The target is an archaeal Sm domain-containing protein, with this sequence: MRPLTLLMKSVGSNVRLKLKDNSIYVGRLIECDEHMNVILQNAQEIIDEEKRIGYGKIFIRGNNILYIIISPGK

The starting binder is a nanobody (VHH), with this sequence: QVQLVETGGGLVQAGGSLRLSCAASGNNFSIYIIGWFRQAPGKQRELVAAIVPAGGADYADSVKGRFTISRDNTKGSVYLQMNSLKPEDTAVYYCAAMNIFGNSLLVHYWGRGTQVTVSS

A model of the two together, with the target as the first chain:
């Protein structure tokens, strides 16, 4: 049972990604591929408690992702 | 911070059914991928079913079509319905809370396990 299969089952959910450079992104997971590359919709980078940077739709390379937290709903 | 307690194990004849429950205590059960692992004597622990927070599920080939995992995030519970049980399903079954880490599943918390014994 592979992490990619479980990530694909999570398309449509909001996710929180921590990247290996310690940056944090939140957004709605709309696509992923066999390399765990993902596309987020309504994406924001969380800088600190008071600052977020909106990116709309972004692509994140799977090899940059440290971990993924998946929300149960939108 | 999260404790997991399995219930529902027992002795059942081949062809029978059991329903395992995993009750979570502590924070934020709803953000974990929950898995059921099993370990037969002398064998490695294997992941047989997993469910993501939104309810999507995946299964090992050996149990697909016979086992169904489900979750109730408001109760903090996960269930494994095991139908058409076979003697080879005999094992200790463990509930686990996991996340995706790199290209792997990282288990943060293990339950204590519950014994399932399937007799012919």
């Amino acid at each position: 049972m592979r992490p990619l299969t479980l990530l694909m089952k999570s398309v449509g959910s909001n996710v929180r990604l921590k990247l290996k450079d310690n940056s944090i992104y939140v957004g709605r997971l709309i696509e992923c591929d066999e390399h765990m590359n993902v596309i987020l919709q309504n994406a924001q980078e969380i800088i600190d408690e008071e600052k977020r940077i909106g990116y709309g739709k972004i692509f994140i390379r799977g090899n940059n992702i440290l971990y993924i937290i998946i929300s149960p709903g939108k | 911070q999260v404790q997991l307690v399995e219930t529902g194990g027992g002795l059942v004849q081949a062809g029978g059914s059991l329903r395992l429950s995993c009750a979570a205590s502590g924070n934020n059960f709803s953000i974990y991928i929950i898995g059921w692992f099993r370990q037969a004597p002398g064998k490695q622990r294997e992941l047989v079913a997993a469910i993501v927070p939104a309810g999507g599920a995946d299964y090992a080939d050996s149990v697909k079509g016979r086992f169904t995992i489900s979750r109730d995030n408001t109760k903090g519970s996960v269930y494994l319905q095991m139908n058409s049980l076979k003697p080879e399903d005999t094992a200790v079954y463990y509930c686990a809370a996991m996340n995706i880490f790199g290209n792997s599943l990282l288990v943060h918390y293990w339950g204590r396990g519950t014994q399932v014994t399937v007799s012919s």

The site has two parts. A helix near the target's amino terminus presents Pro3, Thr5, Leu6, Leu7 and Lys9, and a neighboring strand runs from Leu66 to Ile70. Binder residues Ile33, Ala50, Val52 and Leu105 gather around target Leu6. In the binder's third complementarity-determining region (CDR3), Ile100 and Gly102 make backbone hydrogen bonds to the strand. Numbering is sequential along each chain and follows no antibody convention. All structures and effects on binding described here are computed predictions, not measurements.

Each variant is made from the best design so far, called the reference, and compared with it. The first has arginine in place of Ile33 in CDR1 and tyrosine in place of Val52 in CDR2. The predicted result is much poorer binding. Both original side chains lie against target Leu6, and Val52 also meets Lys9, whereas the variant cannot be placed reliably on the target. A charge and a bulky ring probably suit this close nonpolar packing badly, though their effects cannot be separated.

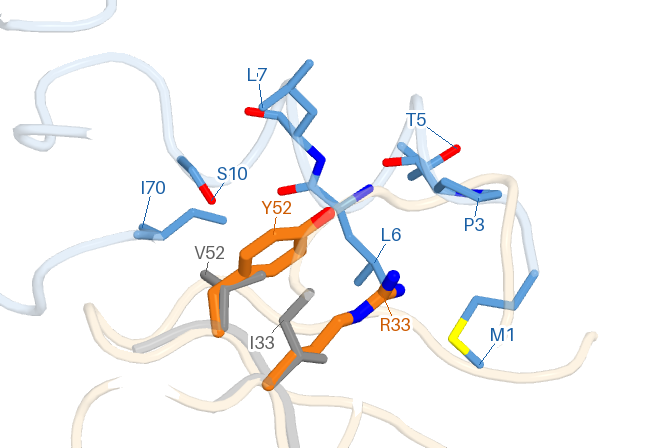
Arginine in place of Ile33 and tyrosine in place of Val52, overlaid on the reference pose near target Leu6, Leu7 and Ile70, with old side chains gray, new ones orange and target residues blue. The close-ups each come from a single predicted structure, whose polar contacts are dashed; the description keeps to bonds found in a majority of the models.

Relative to the reference, glutamine in place of Pro53 in CDR2 with tryptophan in place of Gly102 in CDR3 is predicted to disfavor complex formation. Gln53 keeps proline's contact with target Ile70 and adds a hydrogen bond to its backbone. Trp102 retains the backbone bond to target Leu66 and rests against Leu66 and Lys20, while the backbone of binder Ala57 gains a bond to target Lys9. These gains do not explain the loss, which may reflect the cost of giving up proline's rigidity or accommodating the indole.

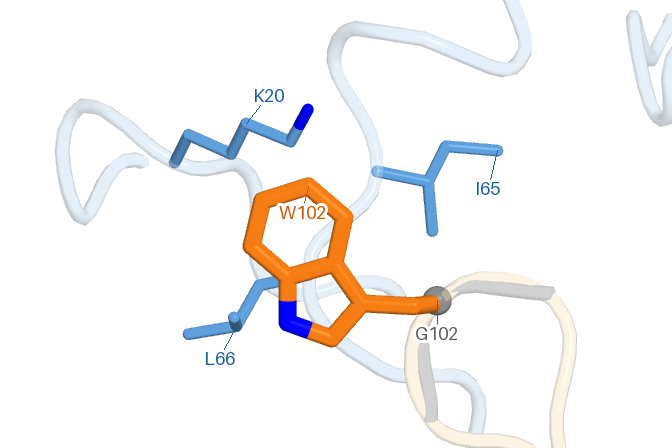
Tryptophan in place of Gly102, beside target Lys20, Ile65 and Leu66.

With asparagine in place of Gly102 as the only mutation, binding is expected to strengthen. The backbone bond to target Leu66 persists, and the new side chain forms a hydrogen bond with target Lys20. Binder Ala57 again bonds to target Lys9, and binder Asn103 settles against target Met36. A small amide is plausibly a good partner for the lysine's ammonium group. This variant becomes the reference.

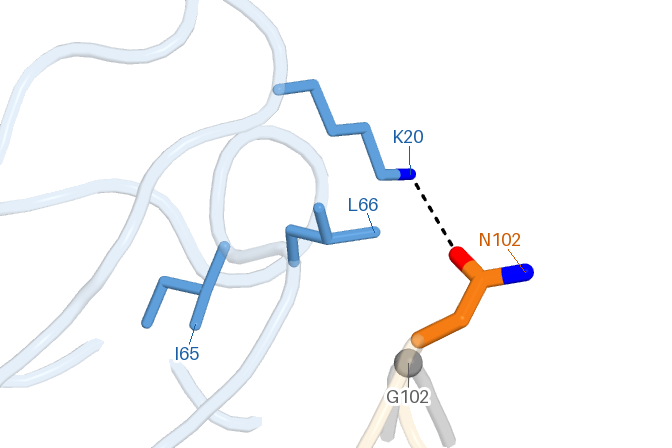
Asparagine in place of Gly102, beside target Lys20, Ile65 and Leu66.

Threonine in place of Asn103, the next CDR3 residue, leaves the modelled binder about as adherent as before. Either small polar side chain touches target Met36. The bond from binder Ala57 to target Lys9 disappears, which suggests that it contributes little. The reference keeps asparagine.

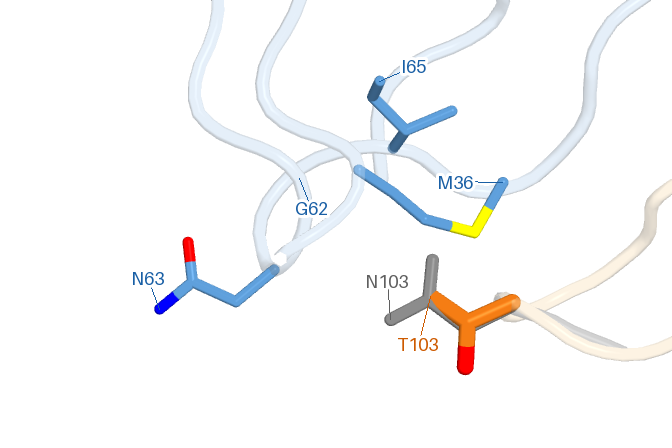
Threonine in place of Asn103, near target Met36, Gly62 and Asn63.

For tyrosine in place of Ala50 in CDR2, the prediction is sharply reduced binding. The alanine methyl group sits against target Leu6, and with tyrosine no dependable arrangement of the complex emerges. The likely reason is that the space beside the leucine is too small for an aromatic ring, and Ala50 stays.

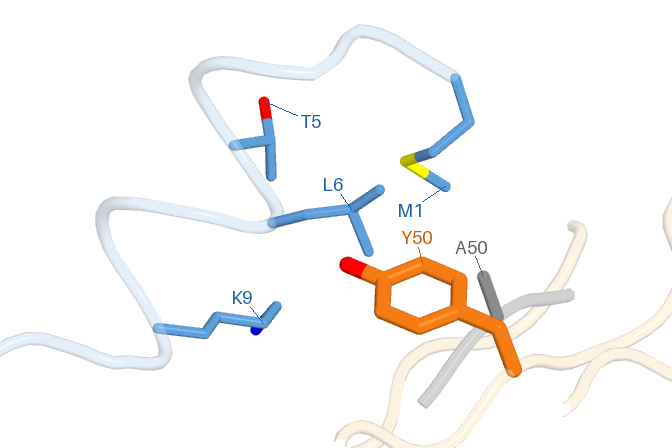
Tyrosine in place of Ala50, with target Met1, Thr5, Leu6 and Lys9.

The computed result of glutamine in place of Asn99, in CDR3, is improved binding. Both amides only graze target Ile68 and Ile69, so the contacts do not show why an extra methylene group helps. Gln99 joins Asn102 in the reference.

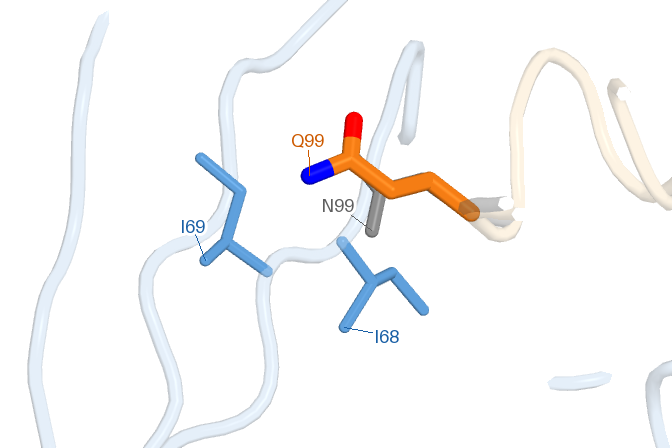
Glutamine in place of Asn99, near target Ile68 and Ile69.

Against this reference, threonine in place of Gly56 in CDR2 with phenylalanine in place of Asn103 is predicted to disfavor the complex. Where glycine hardly reaches target Lys9, threonine presses against it and bonds to its backbone. Phe103 extends the contact from target Met36 to Gly62 and Asn63. Nearby contacts also shift: binder Val52 loses target Lys9, binder Asp58 trades target Thr5 for Lys9, and binder Ala50 meets target Met1. This rearrangement may cost more than the new contacts supply, and neither mutation is kept.

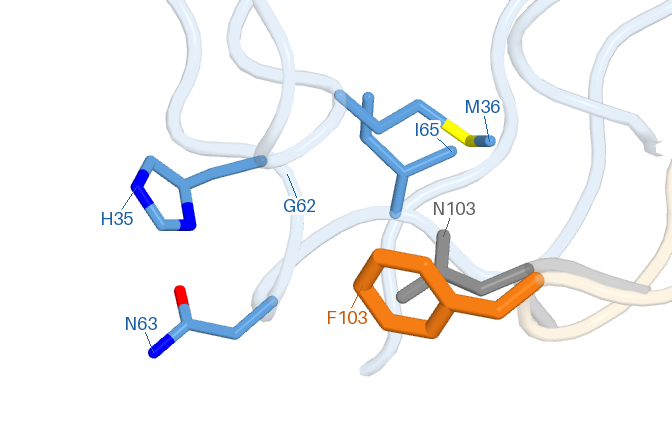
Phenylalanine in place of Asn103, near target Met36, Gly62 and Asn63.

With lysine in place of Val52 and histidine in place of Asn103, binding is expected to weaken greatly. In the reference, valine touches target Leu6 and Lys9 and asparagine touches Met36, but the variant has no well-defined bound position. Lysine would put a positive charge beside both a leucine and another lysine. That makes it the likelier cause, although histidine may contribute.

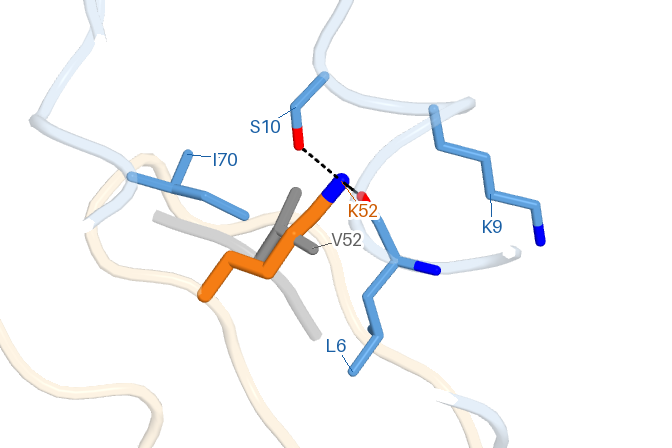
Lysine in place of Val52, with target Leu6, Lys9, Ser10 and Ile70.

Threonine in place of Val52, together with aspartate in place of Leu105 in CDR3, renders the modelled binder far less adherent. Both original residues help cover target Leu6, and Leu105 also lies on Pro3. No trustworthy complex is found for the variant. Threonine nearly preserves valine's shape but adds a hydroxyl, while aspartate brings a full charge, so the penalty probably comes from stripping water off polar groups at a nonpolar surface.

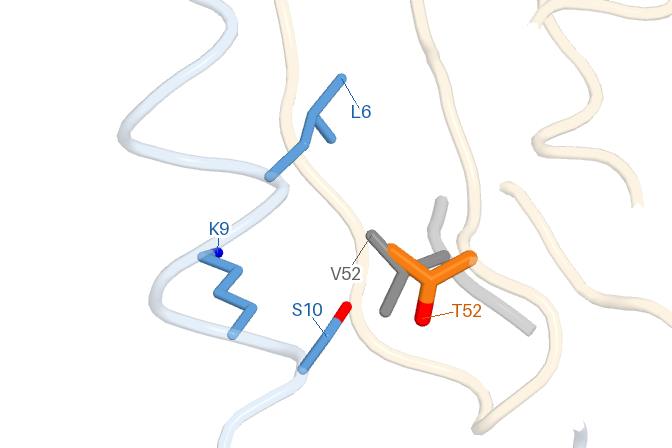
Threonine in place of Val52, with target Leu6, Lys9 and Ser10.

For tryptophan in place of Ala54 in CDR2 with aspartate in place of Ile100 in CDR3, the prediction is a large loss of binding. Ala54 only skims target Ser13, Pro72 and Gly73. Ile100, by contrast, bridges the two parts of the site, touching target Pro3, Leu7 and Ile68 while its backbone bonds to Ile68. The variant's placement is uncertain. A carboxylate in this hydrophobic recess is the more obvious liability, though the tryptophan is not tested alone.

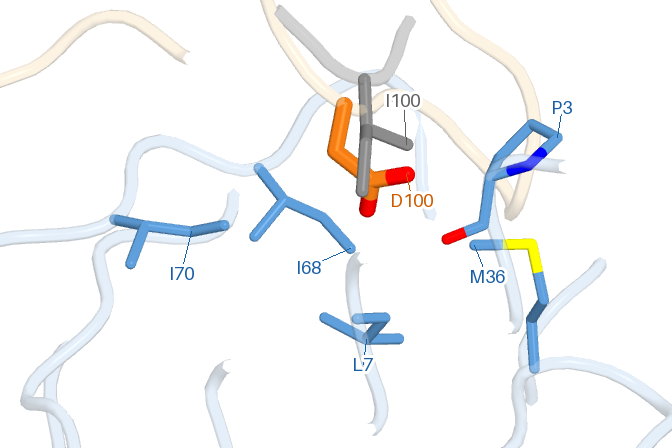
Aspartate in place of Ile100, overlaid on the reference pose near target Pro3, Leu7 and Ile68.

The computed result of aspartate in place of Asn103 is poorer binding. Asparagine rests on target Met36, whereas aspartate makes only glancing contact with Met36 and Pro3. Because the two side chains are almost the same size, charge is the probable cause: methionine offers a carboxylate little to replace its hydration.

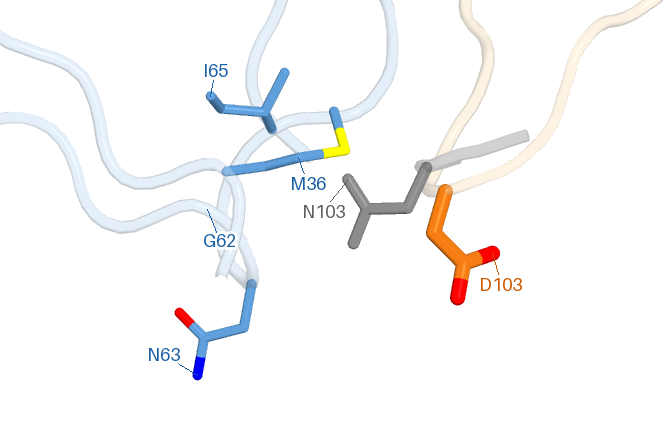
Aspartate in place of Asn103, near target Met36, Gly62 and Asn63.

Relative to the reference, valine in place of Gly56 is predicted to disfavor association. Valine makes full contact with target Lys9, which glycine scarcely meets. As in the Thr56 variant, binder Val52 loses that lysine, binder Asp58 loses target Thr5, and binder Ala50 gains target Met1. The recurrence with a single mutation suggests that a branched side chain here displaces its neighbors, and that the earlier loss need not be due to Phe103.

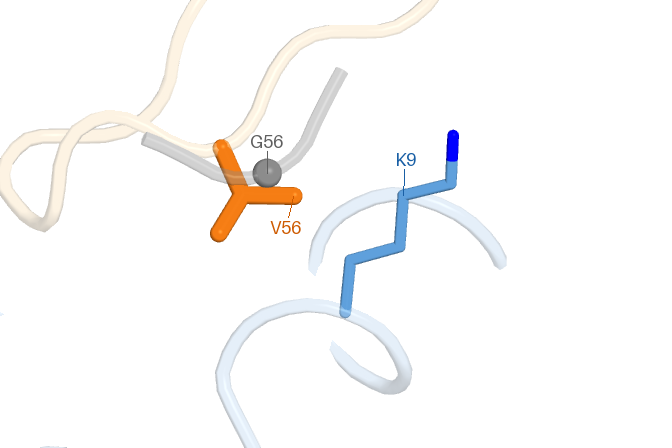
Valine in place of Gly56, beside target Lys9.

When CDR2 has tyrosine in place of Pro53 and tryptophan in place of Tyr59, binding is expected to weaken. Proline in this reference touches target Ile70 and Pro72. Tyrosine keeps only Pro72, and binder Val52 loses target Lys9. Either residue at position 59 merely brushes target Met1, so the contacts point toward position 53, where compact proline may fit the end of the strand better. The reference is unchanged.

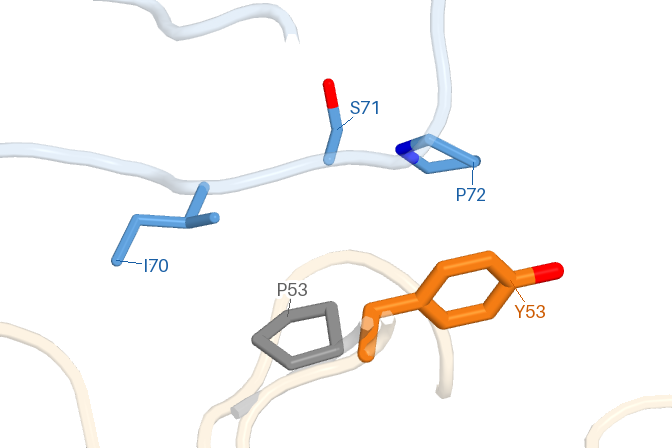
Tyrosine in place of Pro53, beside target Ile70, Ser71 and Pro72.

Leucine in place of Ile100 with methionine in place of Asn103 makes the modelled binder neither appreciably more nor less adherent. Leucine preserves the contacts with target Pro3, Leu7 and Ile68, including the backbone bond. Methionine reaches past target Met36 to Gly62 and Asn63, while binder Ala50 gains target Met1 and binder Gln99 gains target Tyr67. Position 100 appears to tolerate a similar aliphatic residue, but the wider contact brings no net benefit, and the pair is not carried forward.

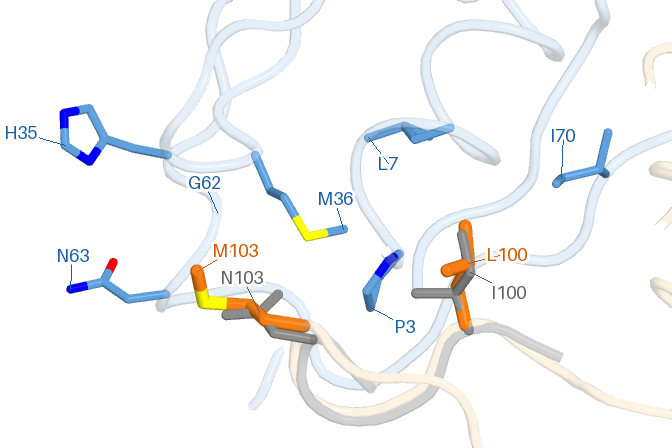
Leucine in place of Ile100 and methionine in place of Asn103, with target Pro3, Leu7, Met36, Gly62 and Asn63.

For tyrosine in place of Phe101 with lysine in place of Ser104, both in CDR3, the prediction is enhanced binding. The aromatic ring stays on target Leu66 and now meets Tyr67 as well. Lysine, like serine, lies at the edge of contact with target Pro3. Broader coverage of the strand is a plausible explanation, although an effect of the added charge cannot be excluded. Both mutations enter the reference.

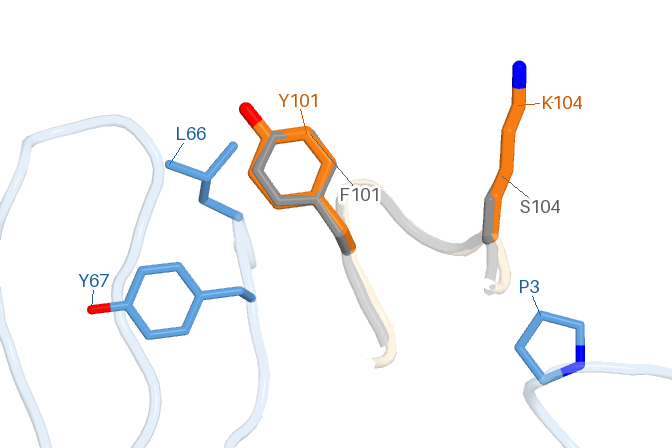
Tyrosine in place of Phe101 and lysine in place of Ser104, with target Pro3, Leu66 and Tyr67.

The computed result of threonine in place of Ile31 in CDR1 with tyrosine in place of Asn103 is improved binding. Threonine maintains isoleucine's contact with target Ile69. Tyr103 keeps target Met36, spreads onto Gly62 and Asn63, and forms hydrogen bonds to the backbone of both. Binder Gln99 also gains target Tyr67. Phenylalanine and methionine reach the same patch without those bonds, which suggests a role for the tyrosine hydroxyl, but each of these variants carries a second mutation. Thr31 and Tyr103 are both carried forward.

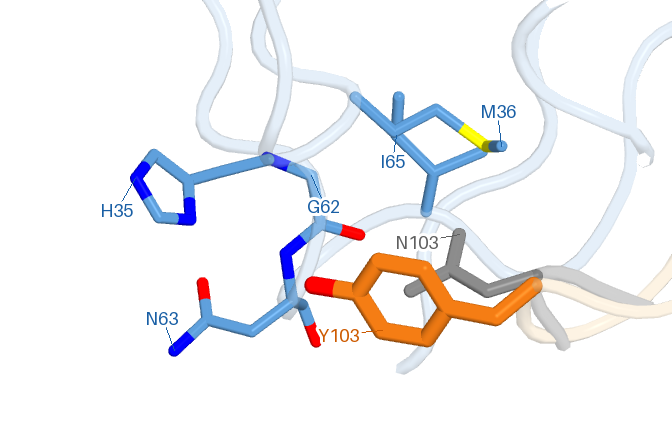
Tyrosine in place of Asn103, near target Met36, Gly62 and Asn63.

Relative to the new reference, phenylalanine in place of Tyr59 is predicted to leave complex formation essentially unaffected. Either ring has only marginal contact with target Met1, so this hydroxyl appears to matter little to the interface. The reference retains Tyr59.

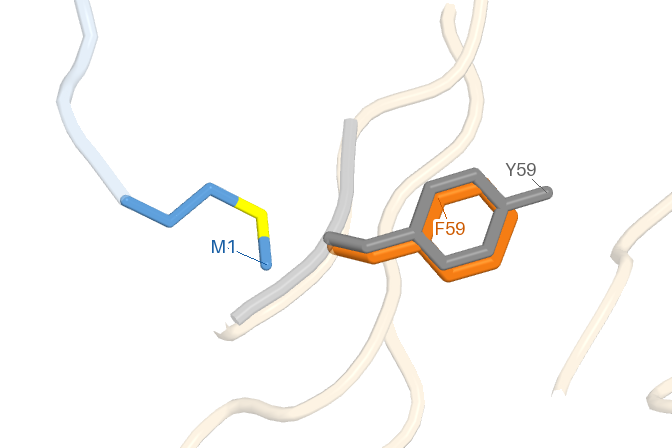
Phenylalanine in place of Tyr59, near target Met1.

With arginine in place of Val52 and phenylalanine in place of Tyr103, binding is expected to weaken severely. The variant cannot be positioned with confidence. Phenylalanine lacks the hydroxyl that can bond to target Gly62 and Asn63, and arginine puts a long cation where valine fits against target Leu6 and Lys9. The earlier Phe103 variant still forms a defined complex, whereas none that replaces Val52 does, so arginine is probably the greater burden. Neither mutation is kept.

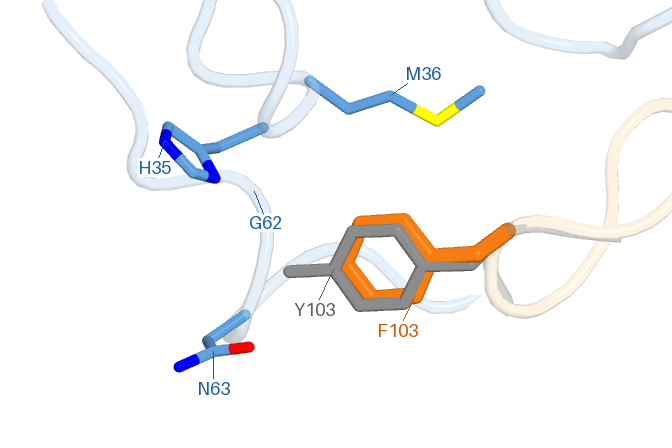
Phenylalanine in place of Tyr103, with target His35, Met36, Gly62 and Asn63.

The best design overall carries Thr31, Gln99, Tyr101, Asn102, Tyr103 and Lys104. It is predicted to bind far better than the starting nanobody, through an interface modelled with confidence. Its sequence is: QVQLVETGGGLVQAGGSLRLSCAASGNNFSTYIIGWFRQAPGKQRELVAAIVPAGGADYADSVKGRFTISRDNTKGSVYLQMNSLKPEDTAVYYCAAMQIYNYKLLVHYWGRGTQVTVSS

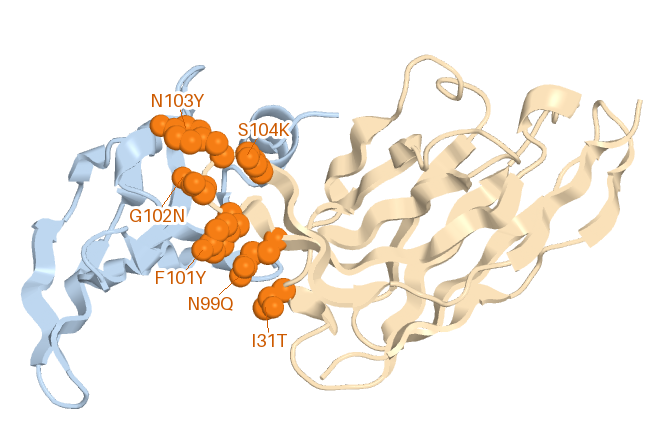
The whole final complex, with the target pale blue, the binder pale orange and the side chains that differ from the start as orange spheres.

The predictions favor a binder that covers target Leu6 with closely fitting nonpolar side chains, here Ile33, Ala50, Val52 and Leu105, and spans helix and strand with isoleucine or leucine at position 100. Backbone hydrogen bonds from binder positions 100 and 102 hold CDR3 along the target strand. Around this core, the favored residues are an asparagine at 102 that bonds to target Lys20 and a glutamine at 99 whose benefit is unexplained. Paired mutations also support tyrosine at 101, over target Leu66 and Tyr67, and tyrosine at 103, against target Met36 and the backbone of Gly62 and Asn63.

The predictions disfavor a large ring at binder position 50, a branched residue at 56 and a negative charge at 103. On the evidence of paired mutations, they also disfavor replacing Pro53 or bringing polar or charged groups into the nonpolar core. Added contact alone is a poor guide, since the predicted gains come where the existing packing is left intact.